# A nanobody against a Frankiaceae DUF3090 protein

The target was a DUF3090 domain-containing protein from Frankiaceae. Its binding site combined a helix bearing acidic and hydrophobic side chains with a neighbouring strand whose backbone was available for pairing.

Target sequence: MQRFVFDPPERFVVGTVGQPGERAFYLQAAQSGQLVTIGLEKAEVTALAEGLSALLGQVGQQQGVPVPAAADVEVDLAPLQAPFEEDFHLGQLTVSWDGRRVFVEAAGLSQSQLGAPVSEEDLDSLRVGLSIQQTRAFIERARSIVAAGRPSCVLCGRPDGPDGHFCPRLN

Starting nanobody (VHH) sequence: EVQLVESGGGLVQPGGSLTLSCAASGFNFSDDSFAWYRQAPGKKRELVAFIDHKNSTLYMDSVKGRFTISRDNAKNSVYLQMNSLRAEDTAVYYCAARRDDDDEGSWGQGTLVTVSS

Predicted starting complex, target first:
């Protein structure tokens, strides 16, 4: 069992490897020469961005401070760092606010999610602590990565997912 | 199309438990992702929990450790087990389906949960 805590990380991004329609998605966190690479799915990237965006909205209301707009943050556009060996595959995310910083907690798949008996104490995990600005920047990169990875259907223009789509022009 | 029908809401005491169910009808349930949202009176609808087709989950901190999202592909159903309920959990709870090619998703009609001392 490995537990990583980067608070704050020097880098925390989502990105892709591979061609459109066959891309692998990874979450990466780096600090002090350590790199943690977590495999995940496109739907999980979208949900993380949504959860963080909702959290920032709640923080802005509760704290009475402005949350940065997308245009006001510098987004990390650099590629993912090789090698792409997963430290674990994502099974659970939690997003939270402690009054000062945003936290993302990512844990590996439990054995019950894999269909085997489980010891939850043995799950690998990553916790990162982010400023509001780092969180907005992460959200914008995540949204961009999801949008850029969708090949468009030549007939209807709808984005394809990893499992394809029902094309209304073919049906 | 996907149709989503929530059930299981009701009146419960603080500290109590409820199980919400979401029956989905339509194609390819096992390929879709699902989420529960809630909307308290006078507030915006907010995400509660998410589950994808591989049973990977996301929880907001306000419910982590108290709520569990799950799915049963054989029954085309999504569940939200709610334990240790608090007054602030009072809301209409909505089930939503999300597909990779449909950012707007599909929504149910909602089920009311009232937590009252």
């Amino acid at each position: 069992m490995q537990r990583f805590v980067f608070d704050p990380p020097e880098r925390f991004v989502v990105g892709t490897v591979g061609q459109p329609g066959e891309r692998a998605f990874y979450l990466q966190a780096a600090q002090s020469g350590q790199l943690v690479t977590i495999g995940l799915e496109k739907a999980e990237v979208t949900a993380l961005a949504e959860g963080l965006s909702a959290l920032l909205g709640q923080v802005g209301q509760q704290q009475g401070v402005p949350v940065p707009a997308a245009a006001d943050v510098e987004v990390d556009l650099a590629p993912l760092q090789a090698p792409f060996e997963e430290d674990f595959h994502l099974g659970q995310l939690t997003v939270s606010w402690d009054g000062r910083r945003v936290f993302v907690e990512a844990a590996g798949l439990s054995q019950s999610q894999l269909g085997a008996p489980v010891s939850e104490e043995d799950l690998d995990s990553l916790r990162v602590g982010l400023s509001i600005q780092q969180t907005r920047a992460f959200i914008e990169r995540a949204r961009s990565i999801v949008a850029a990875g969708r090949p468009s259907c030549v007939l209807c223009g709808r984005p394809d997912g990893p499992d394809g789509h029902f094309c209304p022009r073919l049906n | 199309e996907v149709q989503l029908v929530e059930s299981g809401g009701g009146l419960v005491q603080p500290g109590g438990s409820l199980t919400l169910s979401c029956a989905a009808s339509g194609f390819n349930f096992s390929d879709d992702s699902f989420a529960w949202y809630r909307q308290a009176p006078g507030k915006k609808r907010e995400l509660v929990a998410f589950i994808d087709h591989k049973n990977s989950t996301l929880y907001m901190d306000s419910v982590k450790g108290r709520f569990t999202i799950s799915r049963d592909n054989a029954k085309n159903s999504v569940y939200l087990q709610m334990n240790s309920l608090r007054a602030e959990d009072t809301a209409v709870y909505y089930c939503a389906a999300r597909r990779d090619d449909d950012d707007e998703g599909s929504w149910g009609q909602g089920t009311l949960v009232t937590v009252s001392s």

All structures and binding outcomes described here were computed rather than measured. Residues are numbered sequentially along each chain, without an antibody numbering scheme.

At the start, binder T57, Y59 and D61 made backbone hydrogen bonds with target G91, L93 and V95. Binder F50 and L58 rested against the helix, while binder D52 and K54 faced target E44 and E41, respectively. Each round was built on and compared with the reference, the best design so far.

## The helix face and the adjoining strand

Round 1 changed F to Y at position 50 in CDR2, which was predicted to weaken binding greatly. Phenylalanine had covered target A43, E44 and A47, whereas tyrosine kept only A47, and binder Y37 and M60 also lost packing against the helix. The added hydroxyl probably fitted poorly on this close surface.

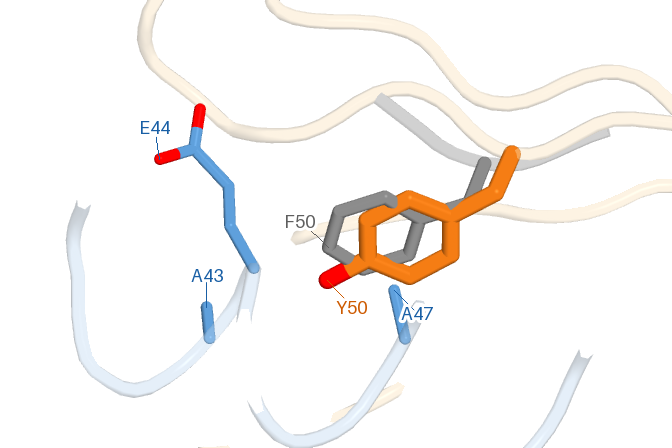
F to Y at position 50, with the old side chain in gray, the new one in orange, and target A43, E44 and A47 in blue. In every panel, a dashed line is a polar contact in that particular model; some don't hold up in repeat predictions, and the text doesn't count them.

Round 2 combined T to S at position 57 with Y to M at position 59, both in CDR2. With these in place, the binder was predicted to underperform the reference. Position 57 lost a side-chain hydrogen bond to target G91, and position 59 lost packing on target Q92 and backbone pairing with V95. Either substitution could have loosened the strand.

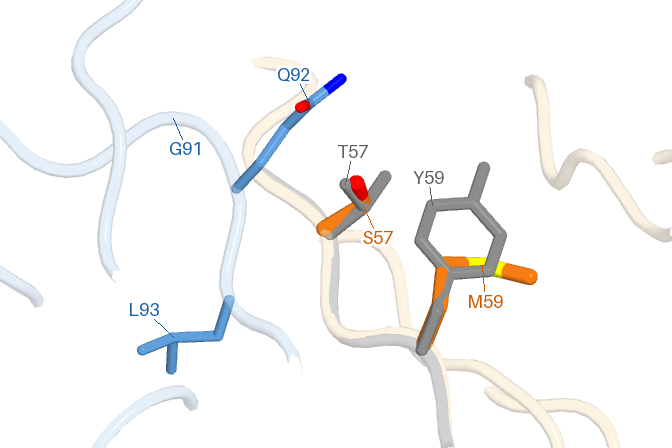
T to S at position 57 and Y to M at position 59, beside target G91, Q92 and L93.

## The target's glutamates

Round 3 changed K to R at position 54 in CDR2, which was beneficial for predicted binding. Lysine had formed a salt bridge with target E41 alone. Arginine bridged both E41 and E44 and hydrogen-bonded to the target L90 backbone. Its broad guanidinium group apparently outweighed a few contacts lost nearby, and this variant became the reference.

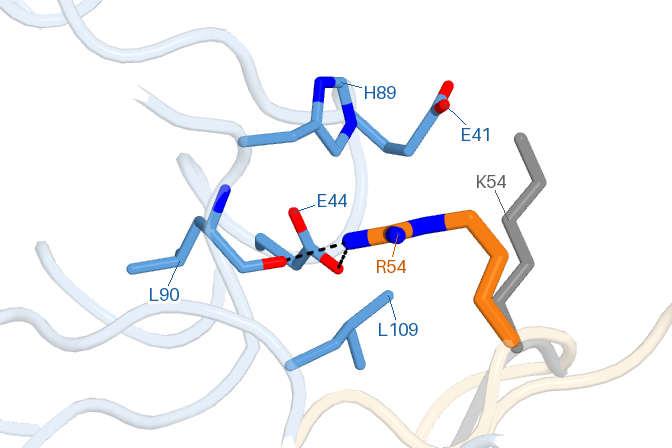
K to R at position 54, with target E41, E44 and L90.

Round 4 paired S to N at position 33 in CDR1 with R to K at position 98 in CDR3, making for a better predicted binder. Position 33 only grazed target A43 before and after. Lysine formed a salt bridge with target E50, which arginine had scarcely reached in the reference, and binder L47 gained packing there. The contacts pointed to lysine, but neither substitution was tested alone. Both were carried forward.

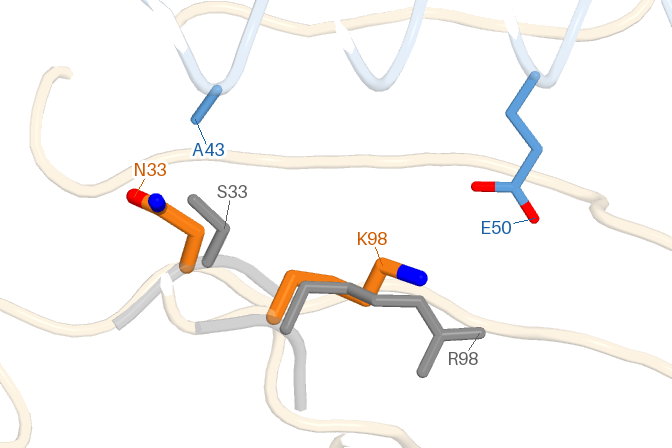
R to K at position 98 and S to N at position 33, with target A43 and E50.

## Between helix and strand

Round 5 introduced L to K at position 58 and K to P at position 98. The variant ranked far below the reference for predicted binding. Leucine had nestled among target A47, L48 and L93, and binder K98 had paired with target E50. The variant could not be placed reliably, so burial of a charge and loss of the salt bridge were only possible explanations.

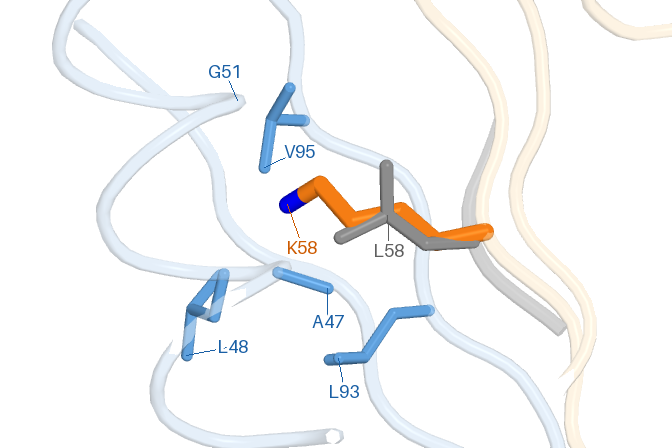
L to K at position 58, with the variant laid onto the earlier pose near target A47, L48 and L93.

Round 6 changed T to L at position 57 and L to T at position 58, and the modelled interface became much weaker. Again, no trustworthy bound arrangement emerged. Smaller, more polar threonine may have filled leucine's hydrophobic site poorly, although the substitution in the paired strand at position 57 could also have mattered.

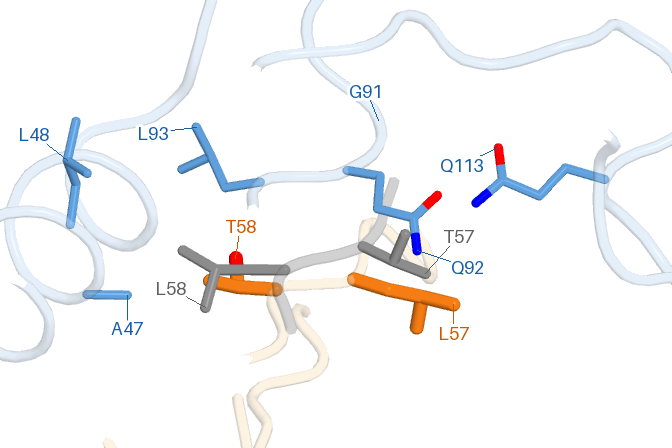
T to L at position 57 and L to T at position 58, near target A47, L48, G91 and L93.

## CDR2 along the acidic helix

Round 7 changed D to S at position 52, which was predicted to strengthen binding. Aspartate had held a negative charge close to target E41 and E44. Serine only brushed E44, and binder H53 gained packing on target E41. Relief of repulsion was the likely benefit, and the variant became the reference.

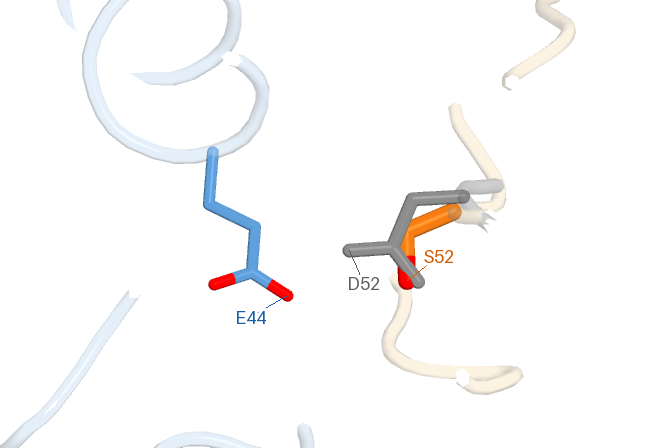
D to S at position 52, beside target E44.

Round 8 combined F to E at position 50 with Y to H at position 59. With both present, the binder fell short of the reference in predicted binding. The new glutamate kept packing on target A47, lost A43 and E44, and brought like charge near the target's own E50. Histidine lost backbone pairing with target V95. The two effects could not be separated.

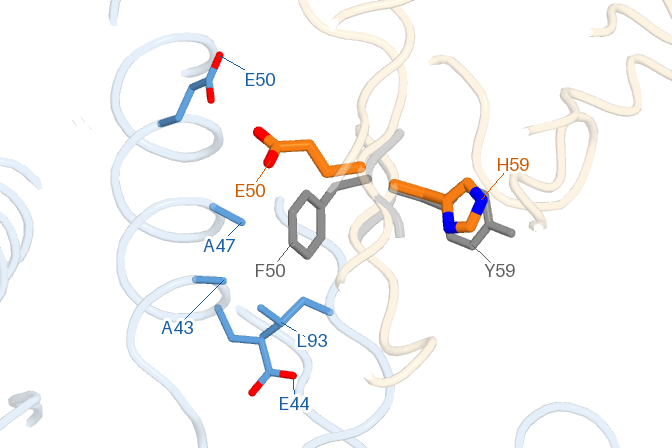
F to E at position 50 and Y to H at position 59, with target A43, E44, A47, E50 and L93.

Round 9 changed H to S at position 53, which was essentially inconsequential for predicted binding. Histidine had packed against and hydrogen-bonded to target E41, whereas serine made no lasting contact. Those interactions apparently contributed little. The reference kept histidine.

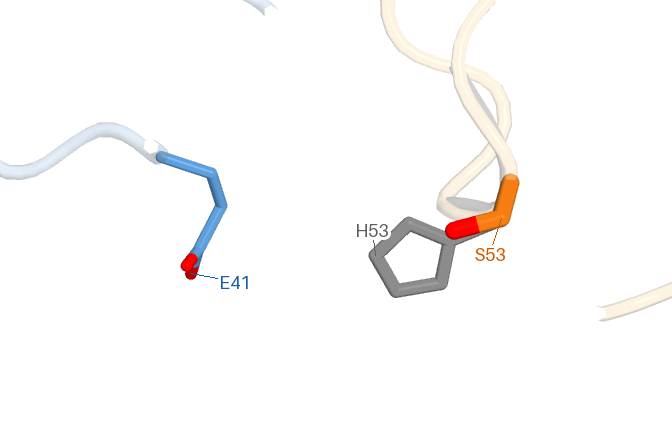
H to S at position 53, near target E41.

## Around the rim of the site

Round 10 changed T to Y at position 57, making for a binder of about the same predicted strength. Backbone pairing with target G91 and L93 persisted, and tyrosine added a hydrogen bond to Q92 and packing on Q92 and Q113. The extra contacts brought no clear gain, and threonine stayed.

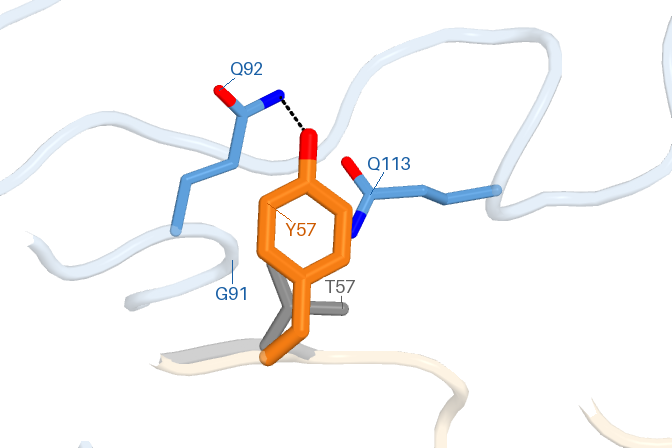
T to Y at position 57, with target G91, Q92 and Q113.

Round 11 changed D to K at position 101 in CDR3, and the variant ranked about level with the reference for predicted binding. Neither residue touched the target consistently, which probably explained why reversing the charge mattered so little. The substitution was not kept.

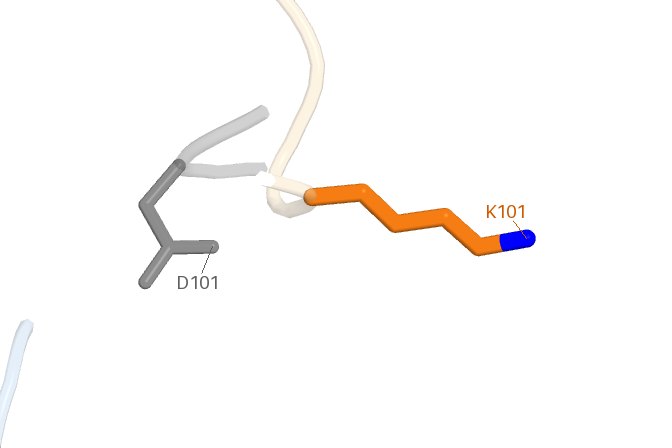
D to K at position 101, with the old binder laid onto the new pose and no target residue close enough to draw.

Round 12 changed H to T at position 53, leaving the modelled interface about as strong. Threonine gave up histidine's contacts with target E41, and binder R54 lost its salt bridge to that residue. As in round 9, some contact with E41 seemed dispensable. The reference was unchanged.

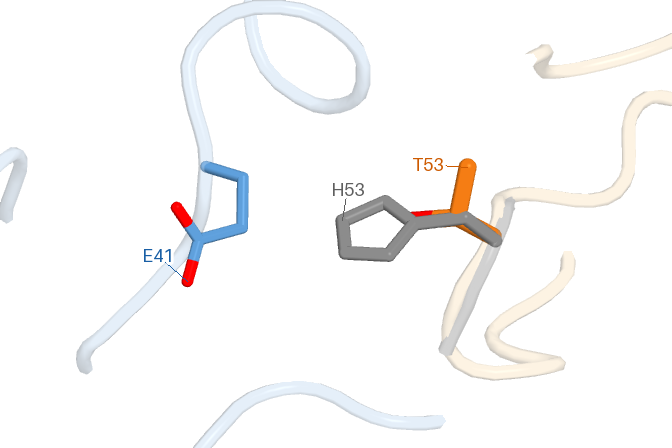
H to T at position 53, near target E41.

## CDR2 beside the target strand

Round 13 changed S to Y at position 56, which was predicted to weaken binding severely. Serine had hydrogen-bonded to target E44 and lain against G91. Tyrosine packed on E44, L90 and G91 without that bond, while binder N55 and Y59 lost hydrogen bonds to the backbones of target Q113 and V95, respectively. The ring may have pushed its neighbours out of place.

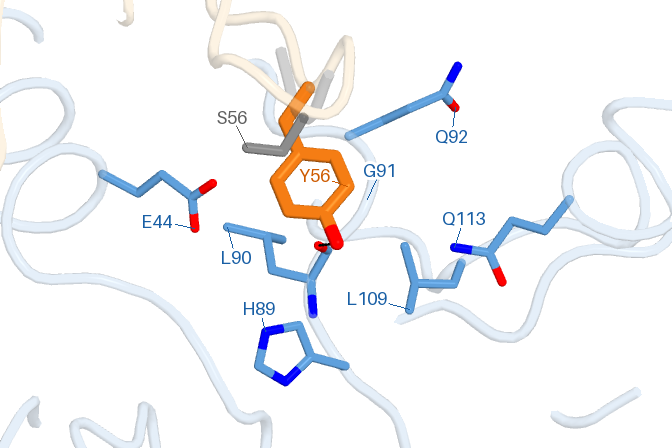
S to Y at position 56, among target E44, L90, G91 and Q113.

Round 14 changed L to M at position 58. With methionine in place, the binder was predicted to roughly match the reference. Both residues contacted target A47, L48 and L93, suggesting that a similarly sized hydrophobic side chain sufficed. Leucine was retained.

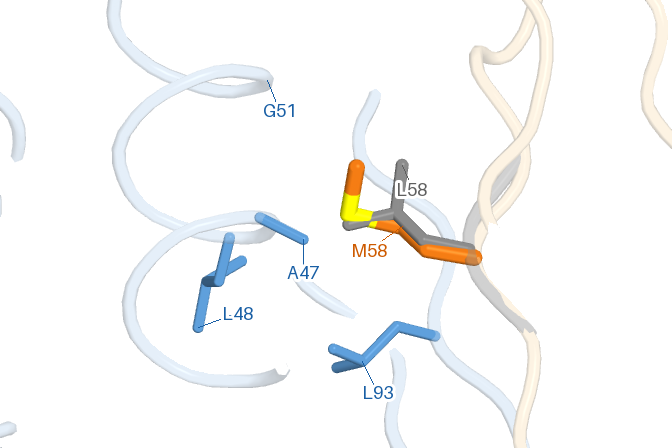
L to M at position 58, with target A47, L48 and L93.

Round 15 paired T to P at position 57 with D to T at position 100 in CDR3, which was very harmful to predicted binding. Position 57 lost its pairing with target G91 and L93, plausibly because proline has no backbone NH to donate. The binder shifted, and its Y37 and E46 lost hydrogen bonds to the helix. Position 100 moved from the edge of target K42 to contact target E50 and R143. Proline was the likelier cause, but was not tested alone.

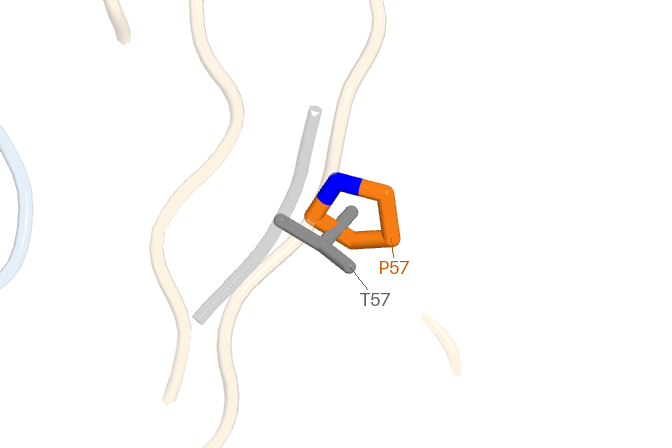
T to P at position 57, with the old binder laid onto the new pose and no target residue close enough to draw.

## Around the start of the helix

Round 16 changed R to W at position 54, making for a worse predicted binder. Tryptophan still lay against target E41 but lost both salt bridges and the hydrogen bond to target L90. Binder H53 also lost its contacts with E41. Bulk apparently could not replace positive charge here.

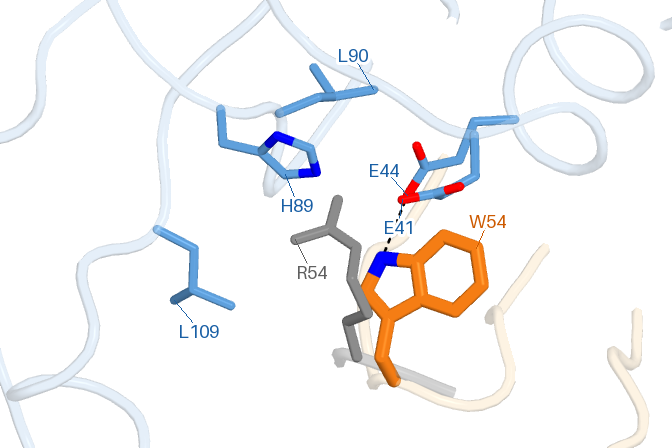
R to W at position 54, with target E41, E44 and L90.

Round 17 changed S to F at position 56, and the variant ranked below the reference for predicted binding. Phenylalanine touched target E44 and L90 through L93, but serine's hydrogen bond to E44 disappeared, as did that from binder N55 to the target Q113 backbone. As with tyrosine, wider packing seemed a poor exchange for a small polar group.

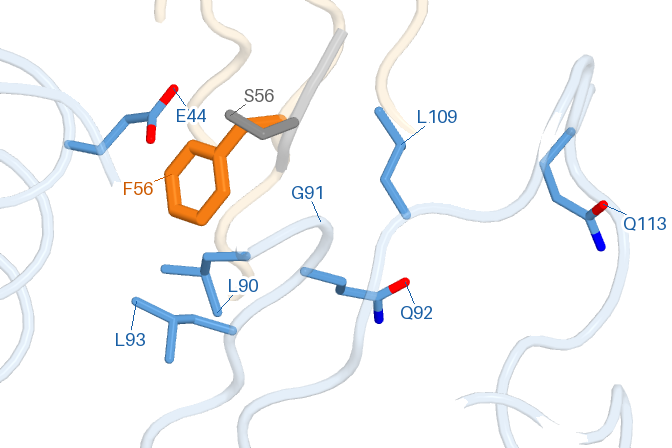
S to F at position 56, among target E44, L90, G91, Q92 and L93.

Round 18 changed D to E at position 100, leaving the strength of the modelled interface essentially unchanged. Aspartate had hardly reached target K42, whereas the longer glutamate packed against it and formed a salt bridge. The contacts did not explain the lack of benefit, and aspartate stayed.

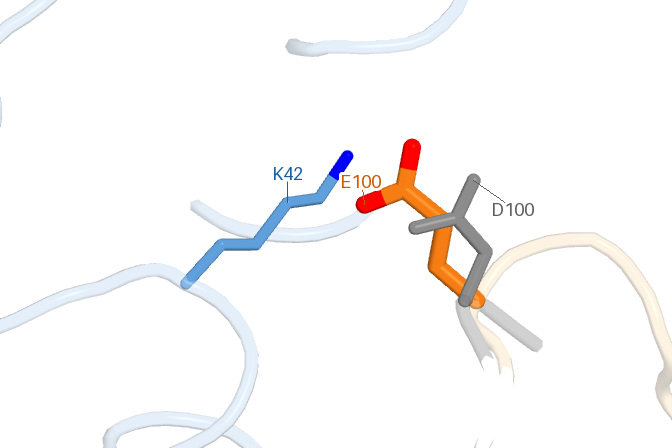
D to E at position 100, beside target K42.

## The interface as a whole

The best design was the reference established in round 7, predicted to bind far better than the start. It carried S to N at position 33, D to S at position 52, K to R at position 54 and R to K at position 98.

Final sequence: EVQLVESGGGLVQPGGSLTLSCAASGFNFSDDNFAWYRQAPGKKRELVAFISHRNSTLYMDSVKGRFTISRDNAKNSVYLQMNSLRAEDTAVYYCAAKRDDDDEGSWGQGTLVTVSS

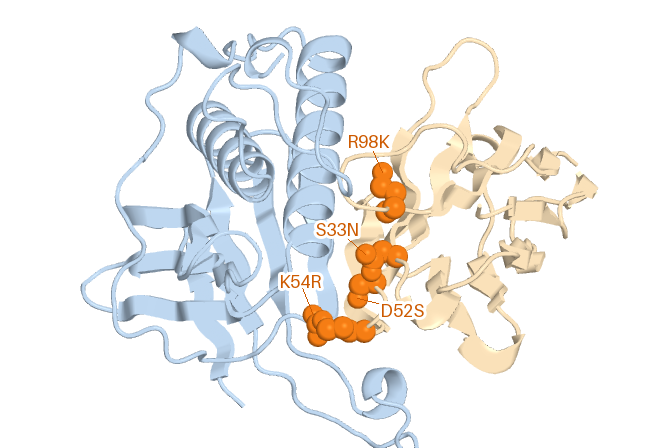
The final complex, with the target in pale blue, the binder in pale orange and the side chains that differ from the start as orange spheres.

Overall, the predictions favored a binder that complemented the target's glutamates: arginine at position 54, a small neutral residue at 52 and, less certainly, lysine at 98. They also favored phenylalanine at 50 against the helix, leucine or methionine at 58 between helix and strand, and a small hydrogen-bonding serine at 56. Binder positions 57, 59 and 61 carried the backbone pairing, with threonine or tyrosine acceptable at 57 and tyrosine the safest choice at 59. Positions 53, 100 and 101 tolerated the single substitutions tried.

The predictions argued against aspartate at 52, tyrosine at 50, tryptophan at 54 and aromatic rings at 56. On the weaker evidence of paired substitutions, they also discouraged negative charge at 50, proline at 57 and polar or charged side chains at 58.